# Prefoldin Subunit 6 and a Nanobody: Which Substitutions Help?

The target is prefoldin subunit 6, from a fungus. All structures and outcomes below are computed predictions; nothing here was measured.

Target sequence: MSAPSVDLQAASAEYQKLQLELANTIEGRQRLEAQLSENEAVKKEFEQLTQENTVYKLLGPVLVKQDQADAKANVNKRLEFIQSEIKRLEGQLKELQSKQEKKKQEVGF

Starting nanobody, numbered sequentially along the chain: DVQLVESGGGLVQPGGSLRLSCAASESIWGFPRMAWYRQGPGEQRELVAVIYRFGFLIYADSVKGRFTISRDNAKNMVYLLMSNLRPEDTAVYYCNRDPPRPWGQGTQVTVSS

Backbone model:
């Protein structure tokens, strides 16, 4: 295998940077997937609520009463946002994996 | 196979307080939802309070302002702090992640003068 015009020290440093970026992006996707799963469970909970239940959100040390209709709408907006962020991170992962493979070939891994 | 064990029930006078505990056999950090239910004599089991990991709480209106649900992830515990207790709060109290998951033995709370 031949890698013309390659500075091996610079290529190795960039490869290590890509490994860190990949790890961080994977962790970010895992956090978003956990938030997605919880918000899906909250949505199901809200479908079963009656008017004899009161919803609160903990903001720091304070409980803030939530109107049920507003809470349902806000959960749907959060689900849409989280899903779009997961798609964005999946795109970033594909790009980083391609860059990592190219750089790996340059340094002879 | 997570086991949940309720404790802390007892006999109290009206106006009194109790703290119920729910001990989990595994880390509760992985459980997004934890809840307390109760079942009075001849009644169906009813939801009392729910706590979500990311900050949502739900209370039955019959207990709001008197009961507080909390979770302590370091101790794998969920609590129900009950204050200003009334005779109608008499029930067996259960914790559960999500029905229809198996129920534990529960803990009896009796409010009587």
């Amino acid at each position: 295998m031949s890698a013309p015009s390659v500075d091996l020290q610079a290529a190795s440093a960039e490869y290590q940077k890509l490994q860190l970026e990949l790890a961080n992006t994977i962790e970010g996707r895992q956090r978003l997937e956990a938030q997605l799963s919880e918000n899906e469970a909250v949505k199901k909970e809200f479908e079963q609520l009656t008017q004899e239940n009161t919803v609160y959100k903990l903001l720091g040390p304070v409980l803030v009463k939530q109107d049920q209709a507003d809470a349902k709408a806000n959960v749907n907006k959060r689900l849409e946002f989280i899903q779009s962020e997961i798609k964005r991170l999946e795109g970033q992962l594909k790009e980083l994996q391609s860059k990592q493979e190219k750089k790996k070939q340059e340094v002879g891994f | 196979d997570v086991q949940l064990v309720e404790s802390g029930g007892g006999l109290v006078q009206p106006g009194g307080s109790l703290r119920l505990s729910c001990a989990a056999s595994e880390s509760i950090w992985g459980f997004p939802r934890m809840a307390w239910y109760r079942q009075g004599p001849g009644e169906q089991r009813e939801l009392v309070a729910v706590i979500y990991r990311f900050g949502f709480l739900i209370y039955a209106d019959s207990v709001k302002g008197r009961f507080t649900i909390s979770r302590d992830n370091a101790k794998n515990m969920v609590y129900l702090l009950m204050s200003n207790l009334r005779p109608e709060d008499t029930a067996v109290y259960y914790c559960n992640r999500d029905p229809p998951r198996p129920w534990g033995q529960g803990t009896q709370v009796t409010v009587s003068s």

## Trial 1: R33H/I58F/Y59S

Each trial alters the best design so far, which at this point is the starting nanobody. In CDR1, binder R33 forms a salt bridge with target E45. In CDR2, I58 packs against E45 and L49, while Y59 pairs backbone to backbone with T54 and rests on Y56. Would you keep the R33H/I58F/Y59S variant or drop it?

Result: Drop it; predicted binding is far worse, and the best design so far stays as it was. The model finds no reliable placement for any of the three new residues. Histidine carries less dependable positive charge than arginine, and serine has no ring to lay on Y56, so either could plausibly contribute. The trial cannot separate them.

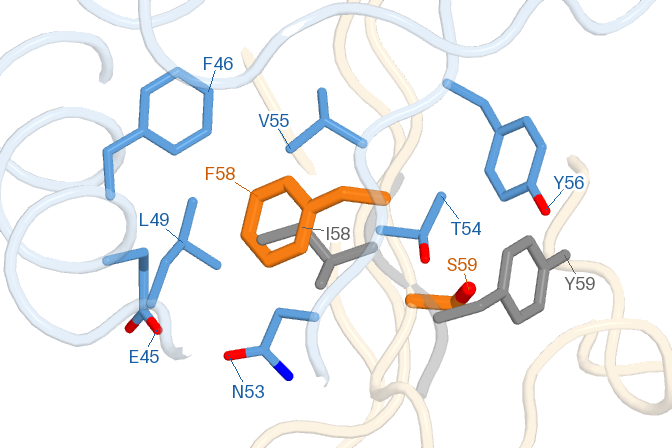
Close-up of I58F and Y59S near target residues E45, L49, T54 and Y56, with the old side chains gray, the new ones orange and the target blue. The close-ups each come from a single predicted structure, whose polar contacts are dashed; the description keeps to bonds found in a majority of the models.

## Trial 2: L57F

L57 sits mid-CDR2. Its backbone pairs with the backbone of target Y56, and its side chain packs on L63. If L57F were adopted, would it be worth keeping for binding purposes?

Result: No, binding is predicted to decline with it, and the substitution is not carried forward. F57 gets no dependable pose, so there are no new contacts to read. Phenylalanine is as greasy as leucine but larger, so size is the likelier problem, though that is an inference.

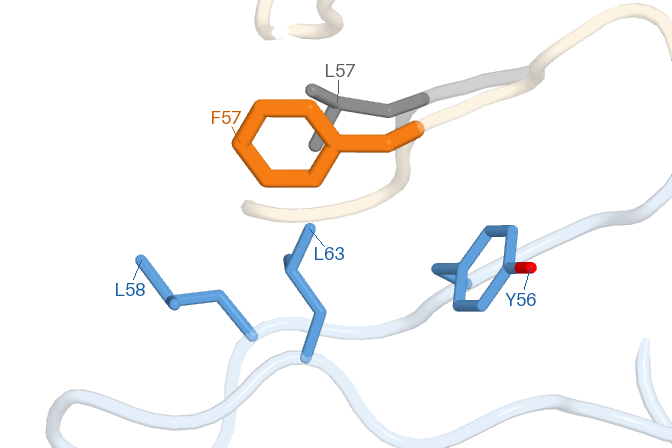
Close-up of L57F with target residues Y56, L58 and L63.

## Trial 3: R33Y/Y52L/F54R

R33 again starts from its salt bridge with E45. Y52, in CDR2, packs on E38, A41, V42 and E45, and its side chain hydrogen-bonds to E45 and to the backbone of A41. F54 packs on Q35 and E38, and its backbone hydrogen-bonds to E38. How should the R33Y/Y52L/F54R variant be ranked against the best design so far?

Result: Far below it, by prediction, so the best design so far is unchanged. None of the three new side chains is placed with confidence. Y33 removes a positive charge that faced an acidic residue, which may hurt, but three changes made together leave the blame shared.

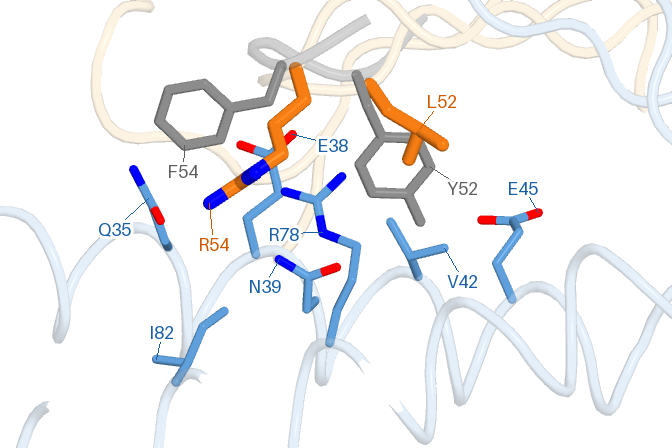
Close-up of Y52L and F54R, with the variant laid onto the earlier design's pose, near target residues E38, V42 and E45.

## Trial 4: R53H

R53, in CDR2, holds E38 in two ways: a salt bridge from its side chain and a hydrogen bond from its backbone. If R53H were made, would binding to the target suffer?

Result: No, it is predicted to hold about steady, and with no gain the best design so far stays. H53 itself makes no lasting contact with the target, and the whole pose shifts. P32 now packs on V42, Y52 on F46 and F56 on Q66, while Y52 gives up E38 and both its packing and its hydrogen bond at A41. The new packing may offset the lost contacts.

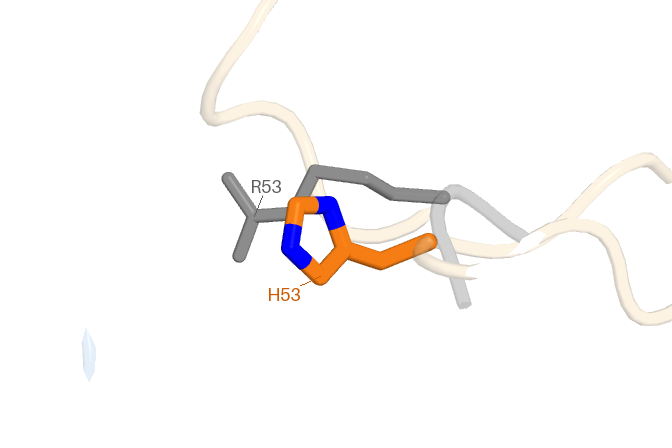
Close-up of R53H, with the old binder laid onto the new pose; no target residue is close enough to be drawn.

## Trial 5: G55S

G55 has no side chain to offer. Its one contact, in CDR2, is a backbone-to-backbone hydrogen bond with target L58. Would you keep the G55S variant or drop it?

Result: Keep it; predicted binding is far better, and G55S joins the best design so far. S55 retains the pairing with L58 and adds two hydrogen bonds to E38, one from its backbone and one from its side chain. Nearby, V50 now packs on E45 and F56 on V55. A small polar side chain beside an acidic residue is a sensible match, and probably part of the gain.

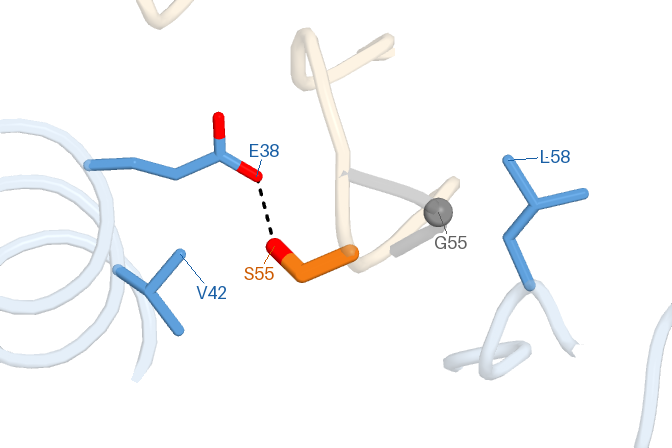
Close-up of G55S with target residues E38, V42 and L58.

## Trial 6: F56W

In the best design so far, F56 lies in CDR2 against V42, F46, V55, K57 and V75, a largely hydrophobic patch of the target. If F56W were adopted, would it be worth keeping for binding purposes?

Result: Not especially; predicted binding barely changes, and F56 stays. W56 keeps every one of those contacts and adds Q66 and A71. I58 also reaches F46, and the side chain of D61 hydrogen-bonds to the backbone of T54. Against that, R53 loses its hydrogen bonds to E38 and to the backbone of A34, and F54 no longer packs on E38. Gains and losses may simply cancel.

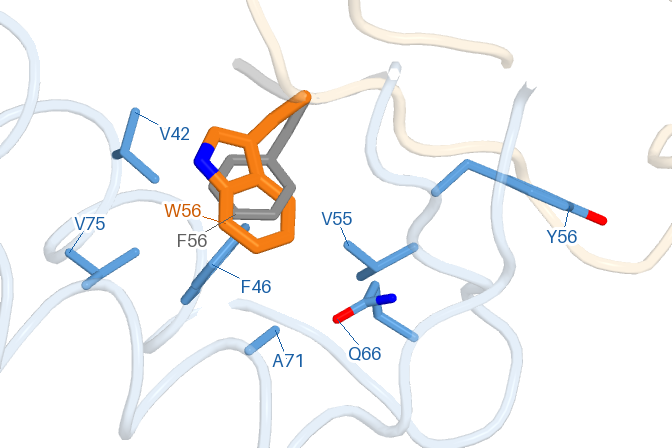
Close-up of F56W with target residues V42, F46, Q66, A71 and V75.

## Trial 7: F56N

The same position again, with the same starting contacts: V42, F46, V55, K57 and V75. This time the replacement is small and polar. How should the F56N variant be ranked against the best design so far?

Result: Far below it in predicted binding, so F56 stays. N56 has no trustworthy pose. Asparagine has neither the ring nor the greasy surface to cover V42, F46, V55 and V75, which likely explains the drop. This substitution is made alone, so the result belongs to position 56.

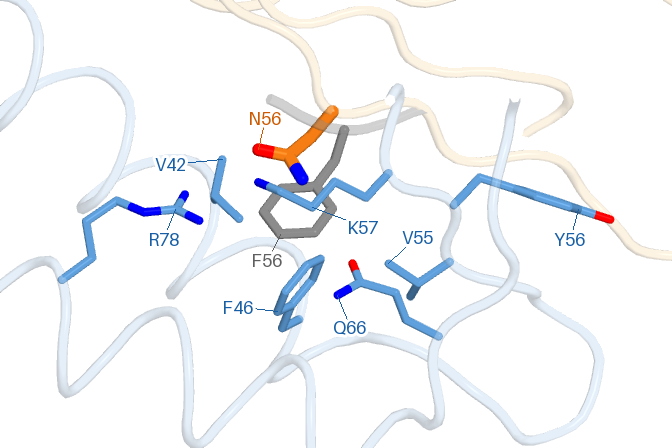
Close-up of F56N with target residues V42, F46, V55 and K57.

## Trial 8: V50Y/Y52F/I58M

Three CDR2 residues change. V50 packs on E45. Y52 packs on E38, A41, V42 and E45, with side-chain hydrogen bonds to E45 and the backbone of A41. I58 packs on E45, L49 and V55. If V50Y/Y52F/I58M were made, would binding to the target suffer?

Result: Yes, it is predicted to be worse, and none of the three is carried forward. Y50 still packs on E45. F52 keeps all of Y52's packing but loses both hydrogen bonds. M58 holds V55 and picks up N53, but lets go of E45 and L49. Any of these changes could be the cost, and the trial does not say which.

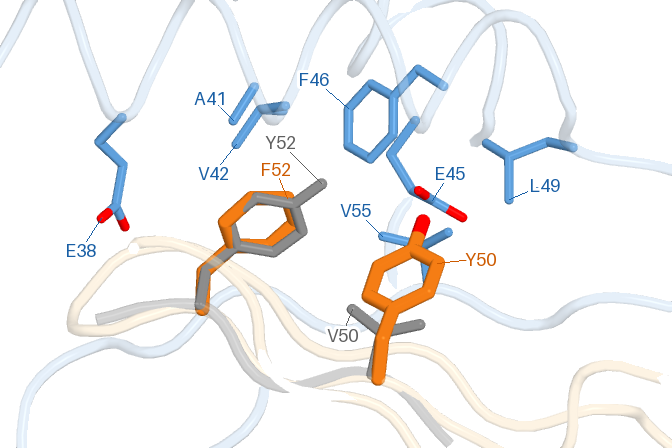
Close-up of V50Y and Y52F with target residues A41, V42, E45 and L49.

## Trial 9: Y52F

Now Y52F comes alone, on the same best design so far. The old tyrosine has its packing on E38, A41, V42 and E45 and its two hydrogen bonds. Would you keep the Y52F variant or drop it?

Result: Keep it; binding is predicted to improve, and F52 enters the best design so far. F52 packs on A41, V42 and E45, without the hydrogen bonds. R53 gains a hydrogen bond to S37, S55 packs on E38 and I58 on F46, while P32 loses E38. A less polar ring may simply suit A41 and V42 better. It also suggests that the trouble in the previous trial came from V50Y, I58M or the combination.

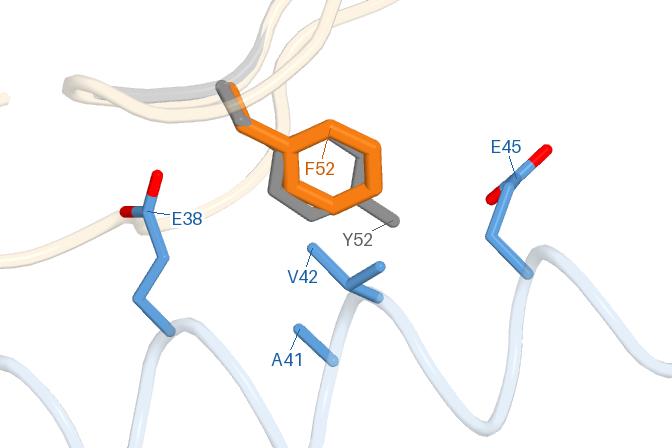
Close-up of Y52F with target residues E38, A41, V42 and E45.

## Trial 10: F52L/S55Y/Y59K

F52 packs on A41, V42 and E45. S55 packs on E38, hydrogen-bonds to it through both backbone and side chain, and pairs with the backbone of L58. Y59 pairs with the backbone of T54 and packs on Y56. If F52L/S55Y/Y59K were adopted, would it be worth keeping for binding purposes?

Result: No, predicted binding declines with it, and the best design so far stays. The pose shifts. L52 keeps only V42 and E45; Y55 packs on V42, F46 and K57 but loses E38 and L58; K59 moves to L49 and N53, with a backbone hydrogen bond to N53. New backbone pairings appear from F54 to L58 and from F56 to Y56, yet R53 loses its hydrogen bonds to A34, S37 and E38. Trading a small serine for a bulky ring may disturb this stretch, but the three effects cannot be separated.

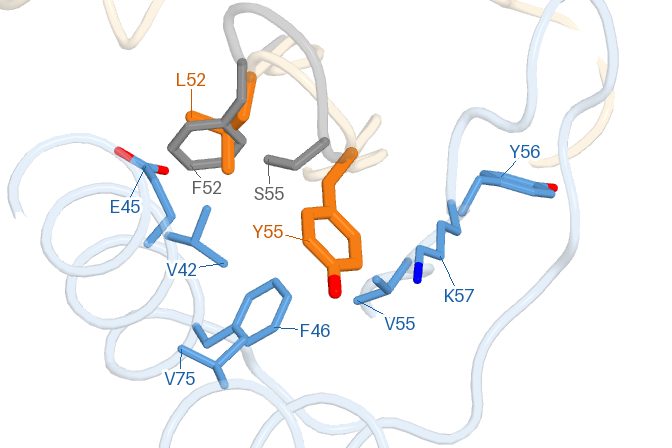
Close-up of F52L and S55Y with target residues V42, E45, F46 and K57.

## Trial 11: R53K/F54A/F56W

R53 has a salt bridge and a backbone hydrogen bond with E38, plus side-chain hydrogen bonds to S37 and the backbone of A34. F54 packs on Q35 and E38, and its backbone hydrogen-bonds to E38. F56 packs on V42, F46, V55 and K57. How should the R53K/F54A/F56W variant be ranked against the best design so far?

Result: Above it; binding is predicted to be better, and all three substitutions are carried forward. K53 keeps the salt bridge with E38, A54 still packs on E38, and W56 spreads over V42, F46, V55, K57, Q66, A71, N74 and V75. D61 gains a hydrogen bond to the backbone of T54. There are losses too: S55 gives up both hydrogen bonds to E38, and V50 gives up E45. The wide tryptophan surface is an attractive explanation, but F56W alone made little difference in an earlier background, so the credit stays with the group.

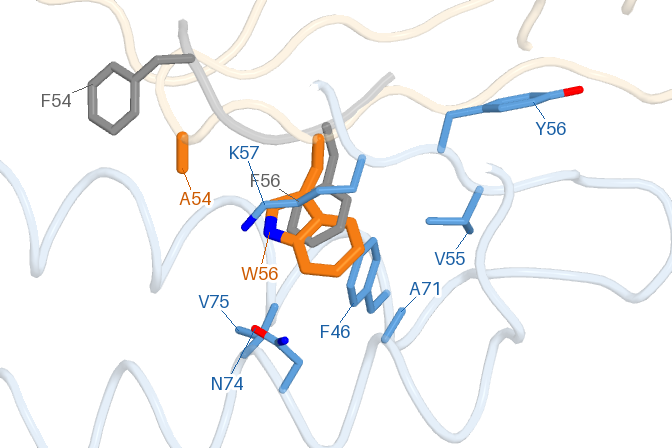
Close-up of F54A and F56W with target residues F46, V55, K57, A71, N74 and V75.

## Trial 12: W29S

W29 is a large aromatic residue in CDR1, but it has no lasting contact with the target. If W29S were made, would binding to the target suffer?

Result: No, it is predicted to hold about steady, and W29 stays. S29 does not engage the target either. With no contact before or after, little change is the natural expectation.

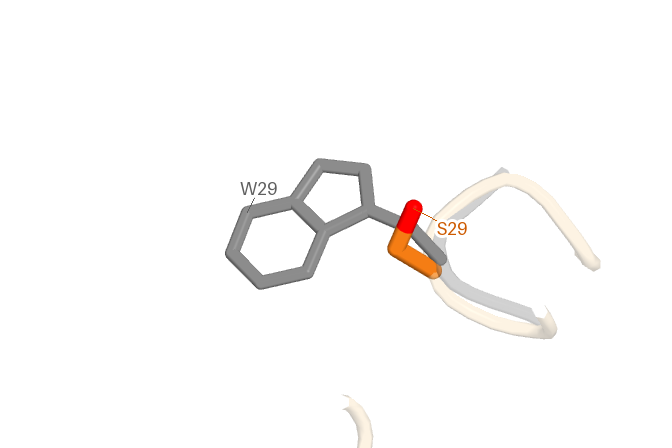
Close-up of W29S; no target residue is close enough to be drawn.

## Trial 13: K53R/A54T/S55G

K53 packs on E38 and forms a salt bridge with it. A54 packs on E38. S55 is left with only its backbone pairing to L58. Would you keep the K53R/A54T/S55G variant or drop it?

Result: Either way; predicted binding hardly moves, and the best design so far stays. R53 reproduces both of K53's contacts, G55 keeps the pairing with L58, and T54 adds packing on V42 and a backbone hydrogen bond to K57. The positive charge opposite E38 is conserved, and S55's side chain had no target contact left to lose, which fits the flat result.

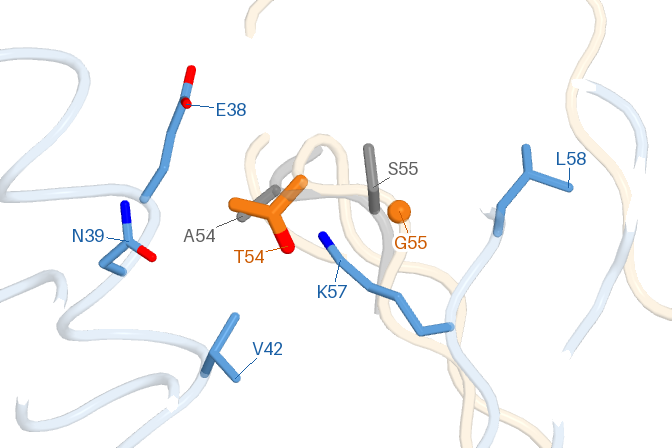
Close-up of A54T and S55G with target residues E38, V42, K57 and L58.

## Trial 14: Y59F

Y59 pairs with the backbone of T54 and packs on Y56. Its hydroxyl has no listed role at the interface. If Y59F were adopted, would it be worth keeping for binding purposes?

Result: Not especially; binding is predicted to stay about the same, so Y59 remains. F59 makes the same two contacts, as an aromatic ring of similar size should. Elsewhere, the CDR3 salt bridge between D98 and target K44 disappears, without a visible penalty.

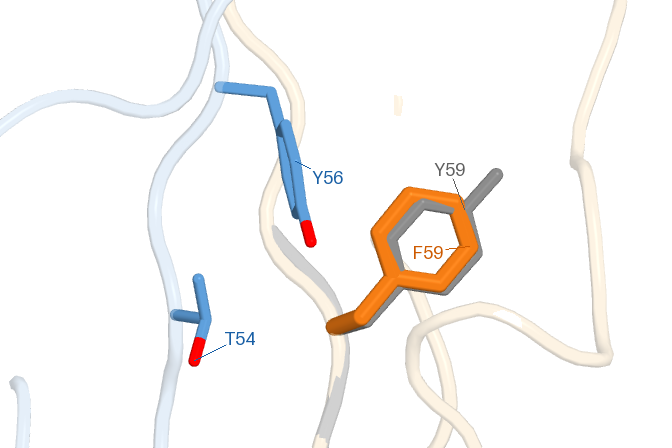
Close-up of Y59F with target residues T54 and Y56.

## Trial 15: G30T

G30, in CDR1, has no lasting contact with the target. How should the G30T variant be ranked against the best design so far?

Result: About level with it in predicted binding, so G30 stays. T30 finds nothing on the target to hold either, and the added side chain seems to do neither good nor harm.

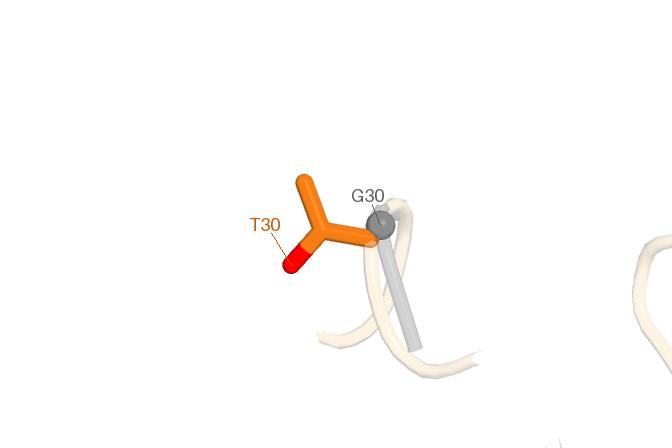
Close-up of G30T; no target residue is close enough to be drawn.

## Trial 16: R33G/W56Y/L57N

R33 has its salt bridge with E45. W56 covers V42, F46, V55, K57, Q66, A71, N74 and V75. L57 pairs with the backbone of Y56 and packs on L63. If R33G/W56Y/L57N were made, would binding to the target suffer?

Result: Yes, and by a large margin in the prediction; the best design so far is unchanged. No new residue is placed reliably. The variant removes a charge facing E45 and puts a polar side chain where a greasy one met L63. Both are plausible costs, but neither is isolated.

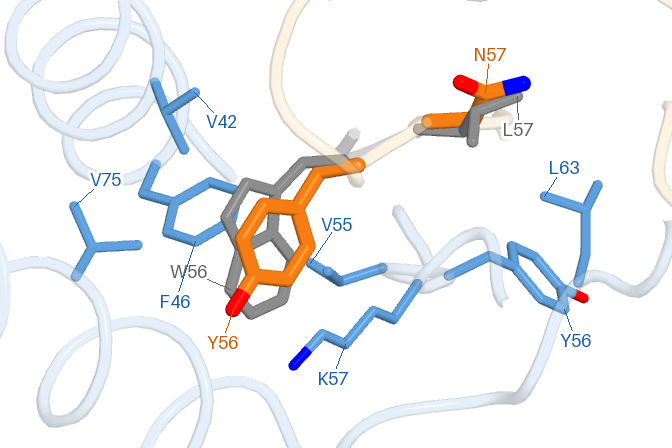
Close-up of W56Y and L57N with target residues V42, F46, Y56, K57 and L63.

## Trial 17: F52W/W56D/D98W

F52 packs on A41, V42 and E45. W56 has its broad set of contacts from V42 to V75. D98, in CDR3, forms a salt bridge with K44. Would you keep the F52W/W56D/D98W variant or drop it?

Result: Drop it; predicted binding is far worse. W52 actually gains contacts, packing on E38 as well and hydrogen-bonding to E45. D56 forms salt bridges with K57 and R78 but packs only on V42 and F46. W98 just grazes A41, and K53 loses its salt bridge with E38. A small charged side chain covers a hydrophobic patch poorly, a likely factor among three.

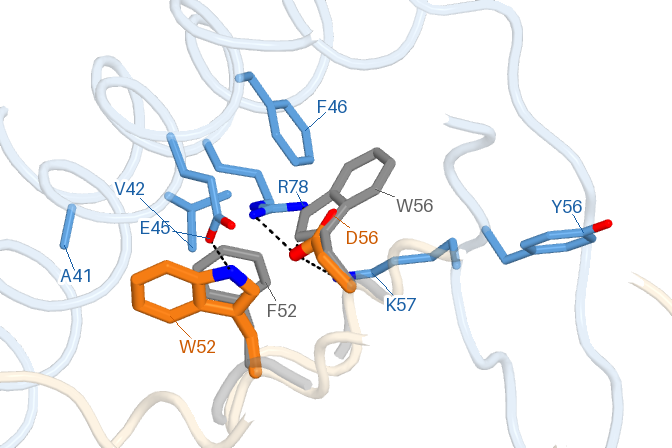
Close-up of F52W and W56D with target residues V42, E45, F46, K57 and R78.

## Trial 18: P100D

P100, in CDR3, makes no lasting contact with the target. If P100D were adopted, would it be worth keeping for binding purposes?

Result: Not especially; predicted binding is about the same, and P100 stays. D100 does form a new salt bridge with K44. D98 already pairs with that lysine in the best design so far, so a second acid may add little.

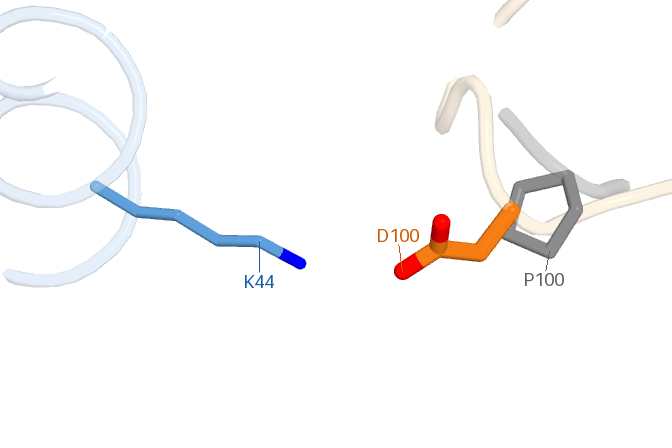
Close-up of P100D with target residue K44.

## Trial 19: F52Y

F52 packs on A41, V42 and E45. This substitution restores the original tyrosine. How should the F52Y variant be ranked against the best design so far?

Result: Below it; binding is predicted to be worse, so F52 stays. Y52 keeps the packing and regains hydrogen bonds to E45 and the backbone of A41. S55 also packs on K57, while D98 loses K44. More hydrogen bonds, yet a poorer prediction: the contacts alone do not explain it, though it agrees with the earlier gain from Y52F. The hydroxyl's polarity may cost more than its bonds return.

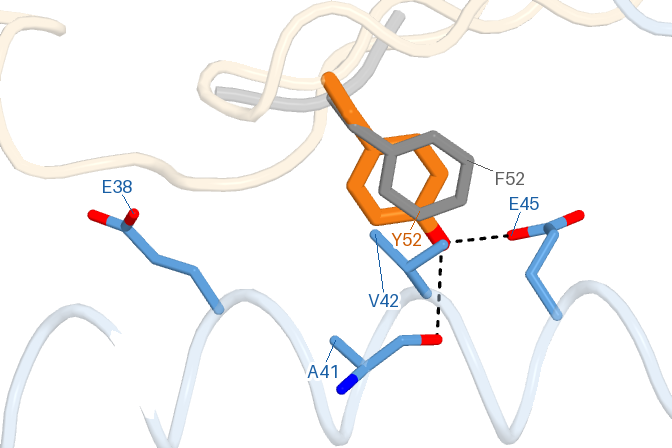
Close-up of F52Y with target residues E38, A41, V42 and E45.

## The overall best

The overall best is the design reached in trial 11. It differs from the start by Y52F, R53K, F54A, G55S and F56W, and its predicted binding is far better than the start's.

Final sequence: DVQLVESGGGLVQPGGSLRLSCAASESIWGFPRMAWYRQGPGEQRELVAVIFKASWLIYADSVKGRFTISRDNAKNMVYLLMSNLRPEDTAVYYCNRDPPRPWGQGTQVTVSS

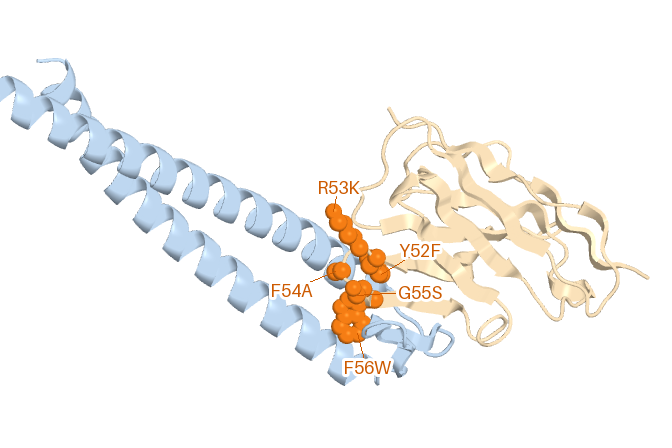
The whole final complex, target pale blue and binder pale orange, with the side chains that differ from the start as orange spheres.

## What this target wants from a binder

The predictions favor a CDR2 that does most of the work. Position 56 needs a large aromatic side chain over V42, F46, V55 and V75. Phenylalanine and tryptophan both serve; asparagine alone is heavily penalized, and aspartate and tyrosine appear only in failing groups. Position 52 favors phenylalanine over tyrosine, in two separate backgrounds, even though tyrosine makes more hydrogen bonds. Leucine and tryptophan there were tried only in groups that fared worse.

Next to E38, a positive residue at 53 is a reasonable choice, with lysine and arginine seemingly interchangeable, but histidine's level result says the charge is not essential. Serine at 55 helps greatly in the starting background, though its value is less clear later, when glycine returns in a group at no evident cost. Position 54 accepts alanine or threonine, in groups.

Keep leucine at 57, where phenylalanine alone does worse. Keep an aromatic at 59, where phenylalanine matches tyrosine. The backbones of 55, 57, 59 and 61 pair with the target strand, so changes here deserve care. Arginine at 33, facing E45, and isoleucine at 58 are also best left alone: every variant that altered them did worse, though always alongside other changes.

Positions 29, 30 and 100 look permissive, and an extra acid near K44 brings no predicted gain. The broad advice is to cover the hydrophobic patch with aromatic surface, keep small or polar side chains out of it, and not judge a substitution by its count of hydrogen bonds.